# Antibody mutations against a pentapeptide repeat protein

The binder covers a patch of loops on a pentapeptide repeat protein from Nostocales, where hydrophobic side chains lie among acidic and basic ones.

Target: MTGQELLQLYAAGRKDFIRIQLEPGTNLSGANLNNANLCDANLAEVDFTGANLQGANLQNTDLSFSKLIKVNFRRVRRLG

Starting antibody Fv: VH: QVQLQQSGPELVRPGVSVKISCKGSGYTFEDYYMHWVKQSHAESLEWIGVIAPKRRKTNYNQKFKDKATMTVDISSSTAYLELARLTSEDSAIYYCARWDIIEQPMDYWGQGTLVTVSS VL: DIVMTQTPKFLLVSAGDKVTITCKASQSVKEDLTWYQQKPGQSPKLLIYYTSNRYAGVPDRFTGSGYGTDFTFTISTVQAEDLAVYFCQQIYSRPFTFGGGTKVEIK

A model of the two together, with the target as the first chain:
Amino acid sequence: MTGQELLQLYAAGRKDFIRIQLEPGTNLSGANLNNANLCDANLAEVDFTGANLQGANLQNTDLSFSKLIKVNFRRVRRLG
Amino acid sequence: QVQLQQSGPELVRPGVSVKISCKGSGYTFEDYYMHWVKQSHAESLEWIGVIAPKRRKTNYNQKFKDKATMTVDISSSTAYLELARLTSEDSAIYYCARWDIIEQPMDYWGQGTLVTVSS
Amino acid sequence: DIVMTQTPKFLLVSAGDKVTITCKASQSVKEDLTWYQQKPGQSPKLLIYYTSNRYAGVPDRFTGSGYGTDFTFTISTVQAEDLAVYFCQQIYSRPFTFGGGTKVEIK
Repeated sequence: MTGQELLQLYAAGRKDFIRIQLEPGTNLSGANLNNANLCDANLAEVDFTGANLQGANLQNTDLSFSKLIKVNFRRVRRLG
Repeated sequence: QVQLQQSGPELVRPGVSVKISCKGSGYTFEDYYMHWVKQSHAESLEWIGVIAPKRRKTNYNQKFKDKATMTVDISSSTAYLELARLTSEDSAIYYCARWDIIEQPMDYWGQGTLVTVSS
Repeated sequence: DIVMTQTPKFLLVSAGDKVTITCKASQSVKEDLTWYQQKPGQSPKLLIYYTSNRYAGVPDRFTGSGYGTDFTFTISTVQAEDLAVYFCQQIYSRPFTFGGGTKVEIK
């Protein structure tokens, strides 16, 4: 799945993104992904600078080396 | 009272490998990346790489990919840097530095480990 | 690799002088620039992160500014304890490269 596809599906009302994989270097800076279910996702090396992840499910999510500056992590389930 | 305590100085002959330790205390070790930095001269700092302790995922500066191996032992809150087949060019001070996964500053550094490769 | 060109390499100043150090990146690093101080015999210490944010306990005389490729670090009124080497580092893209350092001496 590309970052553009993810944002289009989210804007259309989809919240279930369990086990998705994004390419390293994917730019999601400033993205609104509140309450998204990203459980088991591979989001390593993704740019989330300034993204809203409030209430997101990040259980068992790979965020290794992602950019997480200014991310809203309030009410996030399991930060990984 | 965050502290990164590195192992002591190494004086070694060329061709030997060394393993430097960096023990973190006063914080939750797995919640922070560990970076390694080489200082060859007072005005020469080089980023070696980073290890994410939880998944043991590594990213190396390509310059050091065949020289350095980073590992961790979460149970002892210790990061390791192994330097292979040392030459005089590897003589330097090596630092560990932690990086907050969320805020991402290098806010605490170890005291440095001097490695001297003698002829 | 992003090359960080730090100038000047050396400054000899009097206490109370303004110190200005620049770093230029070979490509945009946005705001992802840090400044460190290394006093003689010590490890580097974080002064400023993300261009302009002072780390906790860092005095107000230390400031940073810039965006993209051009960055400035300033000591408004240098003090004797500010004798150190100062480094910039970009943290935008791996490898996270450092500037060549600026040695500040106080006469």

All structures and binding changes here are computed predictions, not measurements. HC and LC mark the binder's heavy and light chains, and residues without a chain label belong to the target. Numbering is sequential along each chain. Each variant is built on, and compared with, the best design so far, called the incumbent.

## 1. HC K57R, HC I102Y, LC K30R, LC P95T

HC K57 in CDR-H2 pairs with D62, HC I102 in CDR-H3 rests on F73, and neither LC residue has a steady contact. Is this variant a stronger or weaker binder than the start?

It is predicted to be stronger and becomes the incumbent. HC R57 keeps D62 and reaches N42 and A44, HC Y102 keeps F73 and hydrogen-bonds to R78, and LC R30 forms a salt bridge with D47. Longer reach probably helps, though no single mutation can be credited.

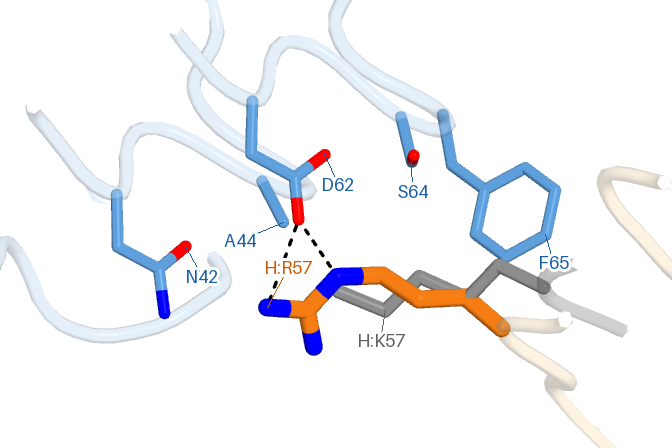
HC K57R near N42, A44, D62 and F65, with the old side chain gray, the new one orange and target residues blue. Here and below, any dashes link polar atoms that lie close in one sampled model; a bond that most other predictions lack is treated as absent in the text.

## 2. HC R55F, HC I101L, LC D32R, LC Y92L

HC R55 pairs with D62, HC I101 grazes L68, and both LC D32 and the backbone of LC Y92 hold K67. Do these mutations improve or worsen binding?

They greatly worsen predicted binding, and no reliable pose emerges. Removing salt bridges and placing arginine beside the positive K67 are plausible causes.

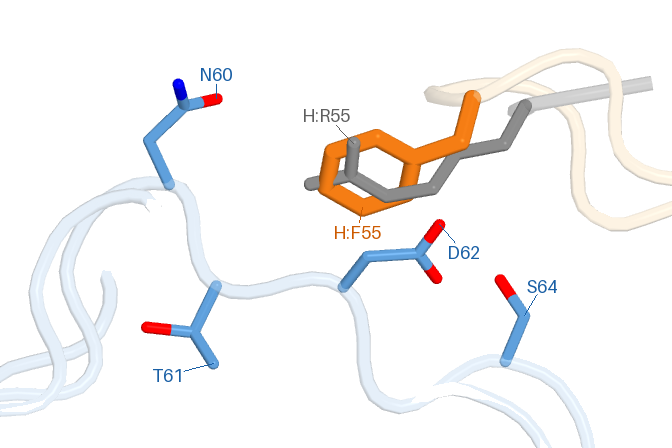
HC R55F near N60, T61 and D62.

## 3. HC Y33E, LC R30K, LC D32E

HC Y33 in CDR-H1 lies against S64 and F65 and bonds to the F65 backbone. In CDR-L1, LC R30 pairs with D47 and LC D32 with K67. Is this variant worse than the incumbent?

No, modelled binding is about the same, and the incumbent stays. LC K30 loses D47, but HC E33 keeps the backbone bond and LC E32 keeps K67 while reaching I69. Gains and losses may cancel.

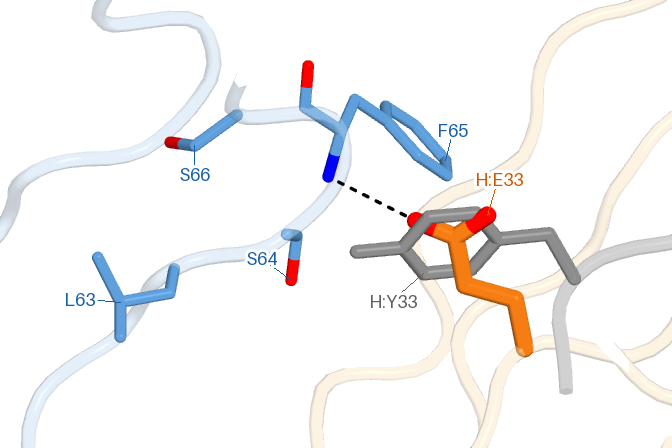
HC Y33E near L63, S64 and F65.

## 4. HC R56N, HC I101E, HC P105V

HC I101 in CDR-H3 only brushes L68, while the other two have no steady contact. Does this variant at least match the incumbent?

Yes, it surpasses it in prediction and is carried forward. HC E101 packs against L68 and forms a salt bridge with R78. That charge pairing is the likeliest reason, although HC N56 and HC V105, still off the target, could act indirectly.

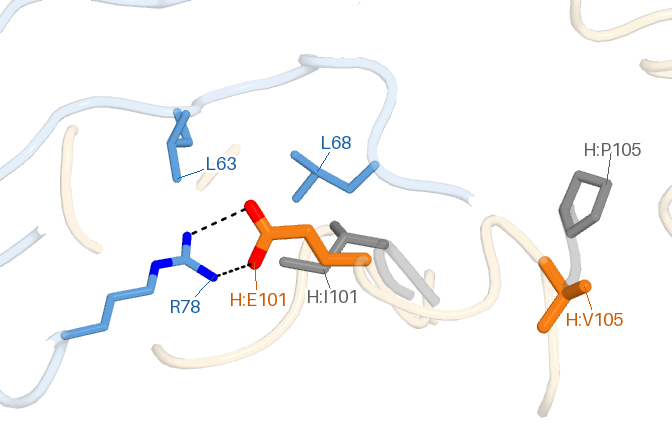
HC I101E and HC P105V, with L63, L68 and R78.

## 5. HC Y33G, HC Y102N

HC Y33 covers S64 and F65, and HC Y102 touches F73 and R78. Is replacing both rings a good or bad idea?

A bad one, as computed binding drops. HC G33 has no steady contact, and HC N102 keeps R78 but loses F73. Lost packing against both phenylalanines probably contributes.

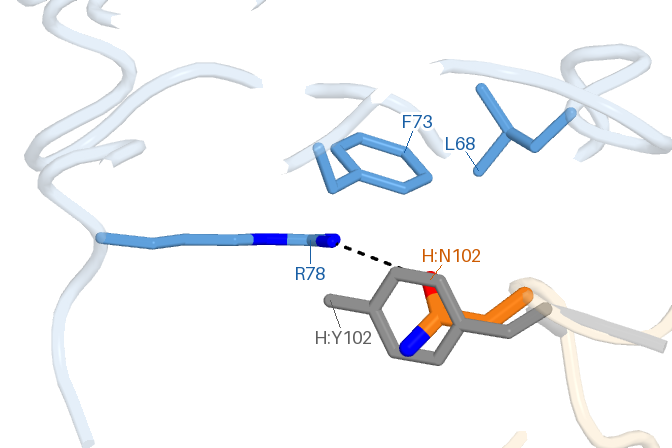
HC Y102N near L68, F73 and R78.

## 6. HC E101R, HC Y102D, HC E103D

HC E101 and HC Y102 hold R78 and touch L68 and F73 respectively, while HC E103 grazes I69. Better, worse or a tie?

Worse, by prediction. All three new residues merely skim the target. Arginine probably suits the positive R78 poorly, and aspartate offers F73 little hydrophobic surface.

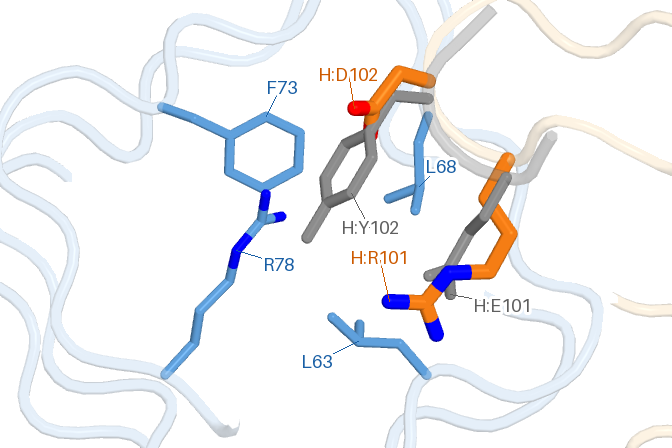
HC Y102D and HC E101R near L68, F73 and R78.

## 7. HC Y33H, HC I51Y, LC D32L, LC Y50S

HC Y33 bonds to the F65 backbone, HC I51 brushes F65, LC D32 pairs with K67, and LC Y50 in CDR-L2 covers I69 and K70. Is this a stronger binder or a weaker one?

It is expected to be weaker. HC H33 and LC L32 pack against the target but lose the hydrogen bond and salt bridge, and LC S50 loses K70. Packing apparently cannot replace those polar links.

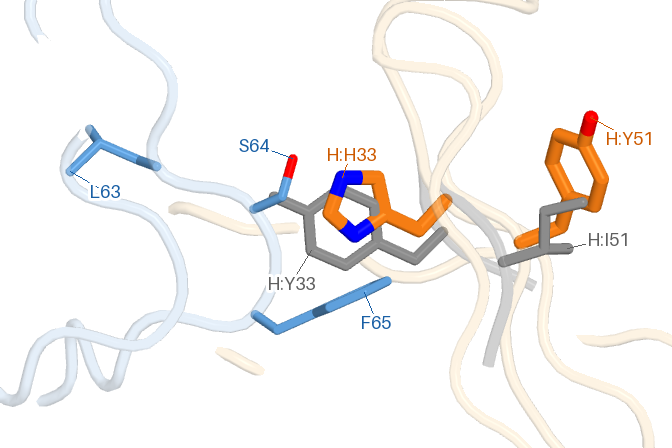
HC Y33H and HC I51Y, with L63, S64 and F65.

## 8. HC V50Y, HC R55A, HC R57I, LC Y49M

HC V50 touches F65, both arginines pair with D62, and framework residue LC Y49 meets I69. Does binding improve or worsen?

Predicted binding worsens sharply, with no trustworthy pose. D62 loses its positive partners and HC Y50 might crowd F65, but both explanations are conjecture.

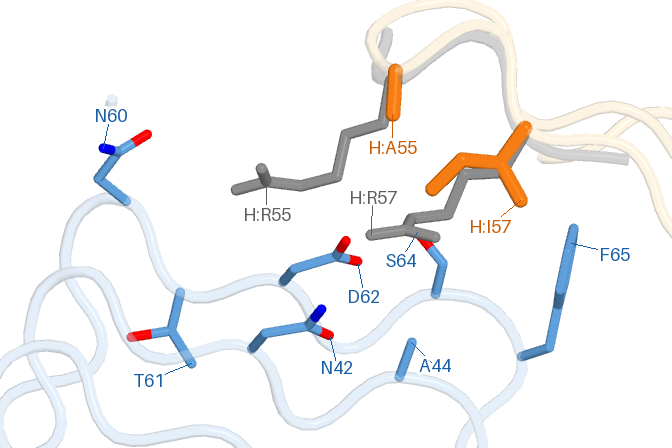
HC R55A and HC R57I overlaid on the incumbent's pose, near T61, D62 and F65.

## 9. HC R55Y, HC Y102N

HC R55 in CDR-H2 pairs with D62 and bonds to the N60 and T61 backbone, while HC Y102 spans F73 and R78. Is this variant worse than the incumbent?

Yes, its modelled binding is worse. HC Y55 keeps the T61 bond but loses N60 and the salt bridge, and HC N102 has no lasting contact. Either mutation could be responsible.

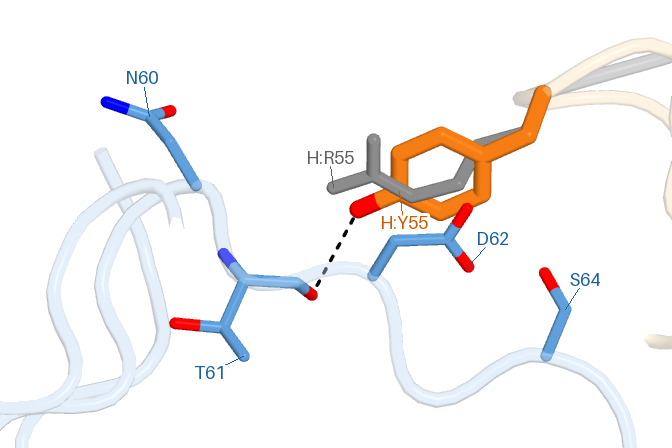
HC R55Y near N60, T61 and D62.

## 10. HC I51P, LC D32Q, LC Y92F, LC S93R

HC I51 grazes F65. K67 pairs with LC D32, bonds to the LC Y92 backbone and brushes LC S93. Does this variant clear the incumbent's bar?

No, it is predicted to fall far short and cannot be placed confidently. Removing an acid and adding arginine may make the K67 site too positive, and proline may distort CDR-H2.

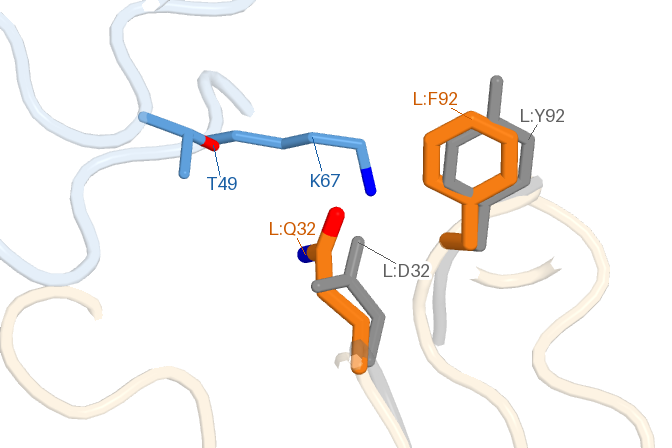
LC Y92F and LC D32Q overlaid on the incumbent's pose, near T49 and K67.

## 11. HC Y33E, HC R57K, HC E103D, LC R30K

HC Y33 covers S64 and F65, HC R57 pairs with D62, HC E103 skims I69, and LC R30 pairs with D47. Good idea or bad?

Bad, since predicted affinity falls. HC K57 keeps its salt bridge, but HC E33 loses S64 and LC K30 loses D47. Those last two mutations also appear in the neutral variant 3, where extra packing by LC E32 and HC I101 may compensate.

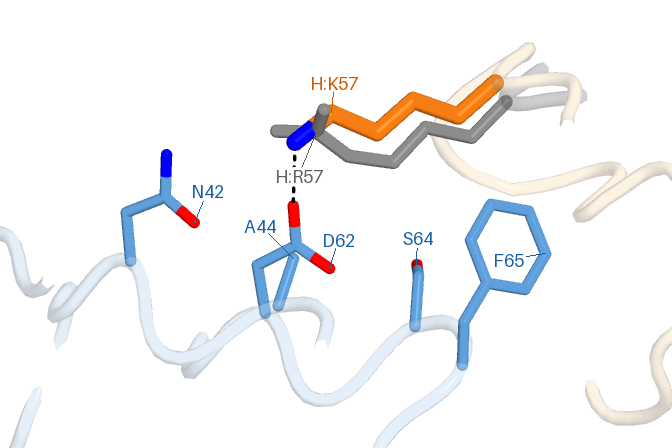
HC R57K near D62, S64 and F65.

## 12. HC R57S, HC Q104W

HC R57 pairs with D62, while HC Q104 bonds to the S66 backbone and touches K67 and I69. Would you call this better, worse or a tie?

The prediction is worse. HC S57 retains only F65, and HC W104 keeps the S66 bond but loses I69. The missing D62 salt bridge seems the likelier cost.

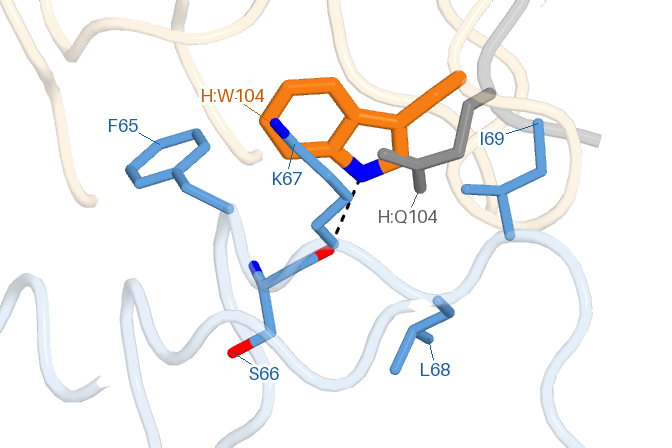
HC Q104W near S66, K67 and I69.

## 13. HC Y33I, HC R55F, LC Y50L, LC R94S

Both HC residues bond to target backbone, with HC R55 also pairing with D62. LC Y50 covers I69 and K70, and LC R94 pairs with E45. Which describes this variant, stronger or weaker?

Weaker, as modelled. The new hydrophobic residues still pack, but those backbone bonds and salt bridges disappear, again suggesting that this surface needs polar partners.

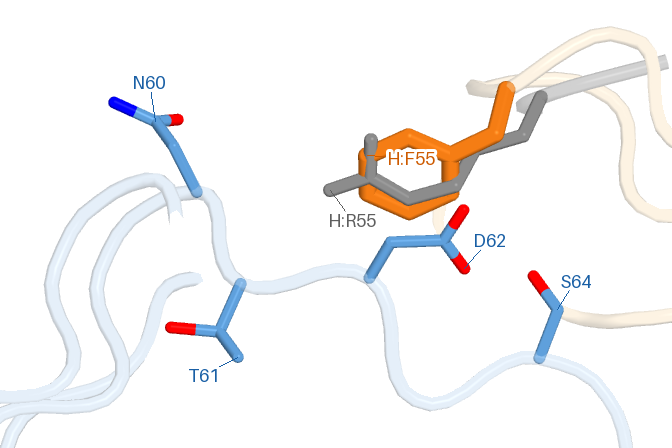
HC R55F beside N60, T61, D62 and S64.

## 14. LC D32I, LC Y50N

LC D32 pairs with K67, and LC Y50 lies over I69 and K70. Do these mutations help or hurt?

They hurt predicted binding. LC I32 trades the salt bridge for contact with I69, and the smaller LC N50 hardly reaches the target. A salt bridge gained between LC E31 and K70 apparently cannot compensate.

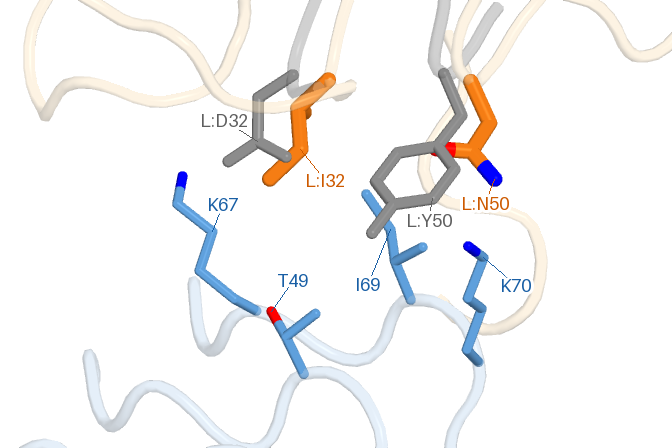
LC Y50N and LC D32I near K67, I69 and K70.

## 15. HC Y33S, HC T58M

HC Y33 covers S64 and F65 and bonds to the backbone, whereas HC T58 only grazes F65. Does this variant bind worse?

Yes, in the computed comparison. Both new residues make only glancing contact with F65. Serine is probably too short to replace tyrosine, though that mutation is not tested alone.

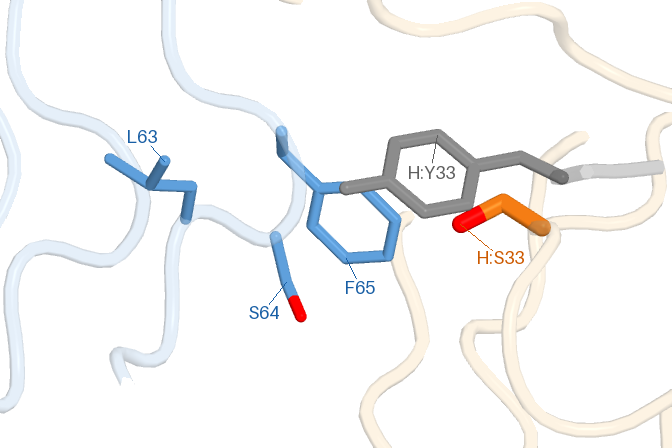
HC Y33S near L63, S64 and F65.

## 16. HC D31T, HC D100G

Neither aspartate, in CDR-H1 and CDR-H3 respectively, touches the target steadily. Is this variant at least as good as the incumbent?

Yes, it is predicted to bind better and takes over. The new residues also stay off the target, so their contacts do not explain the gain. Elsewhere, HC Q104 bonds to the L68 backbone and LC E31 pairs with K70. Glycine may let CDR-H3 settle differently.

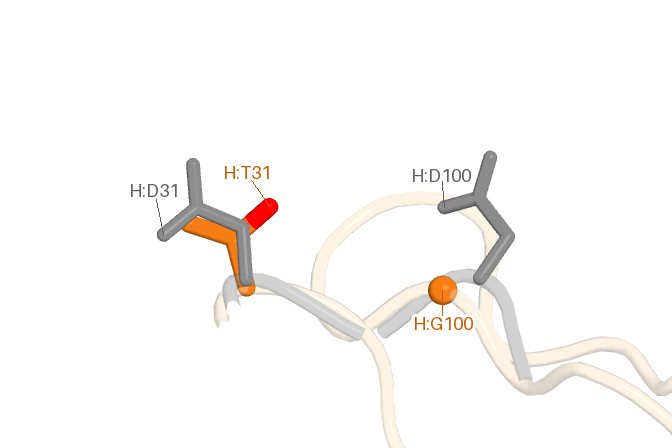
HC D31T and HC D100G, with no target residue close enough to draw.

## 17. HC R57K, HC E101I, HC Y102I, LC R30K

HC R57 pairs with D62, HC E101 and HC Y102 hold R78, and LC R30 pairs with D47. Is restoring the starting residues a good or bad idea?

A bad one, with a large drop in predicted binding. The D62 salt bridge and F73 packing survive, but the links to R78 and D47 vanish, which probably explains much of the loss.

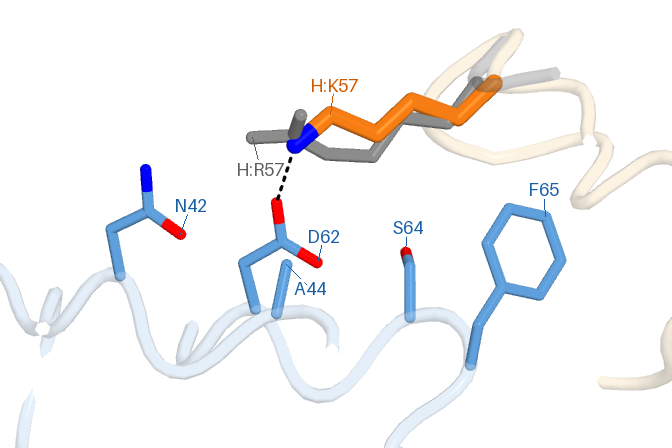
HC R57K beside A44, D62 and F65.

## The resulting design

Variant 16 is the overall best, carrying its own mutations and those of variants 1 and 4. It is predicted to bind far better than the start, with moderate confidence in the modelled interface.

Final sequence: VH: QVQLQQSGPELVRPGVSVKISCKGSGYTFETYYMHWVKQSHAESLEWIGVIAPKRNRTNYNQKFKDKATMTVDISSSTAYLELARLTSEDSAIYYCARWGEYEQVMDYWGQGTLVTVSS VL: DIVMTQTPKFLLVSAGDKVTITCKASQSVREDLTWYQQKPGQSPKLLIYYTSNRYAGVPDRFTGSGYGTDFTFTISTVQAEDLAVYFCQQIYSRTFTFGGGTKVEIK

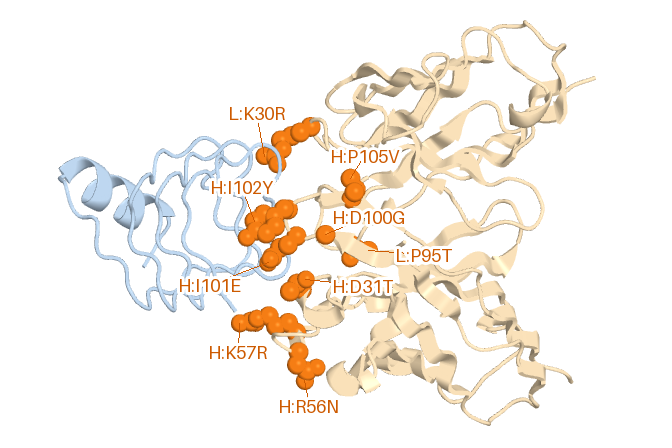
The final complex, with the target pale blue, the binder pale orange and side chains that differ from the start as orange spheres.

## What does this target want from a binder?

The predictions favor matched charges around hydrophobic contacts, although mutations always come in groups, so individual roles are inferred. Arginine suits HC 55 and HC 57 near D62 and the neighboring backbone, LC 30 near D47, and LC 94 near E45. Acids suit HC 101 opposite R78 and LC 32 opposite K67.

Tyrosine is favored at HC 102 for F73 and R78, at LC 50 for I69, and at HC 33 for F65, where glutamate can also keep the backbone bond. Glutamine at HC 104 supplies further backbone bonds.

The predictions argue against shrinking those tyrosines, putting positive charge at HC 101 or LC 32, and exchanging salt bridges or backbone hydrogen bonds for hydrophobic packing alone.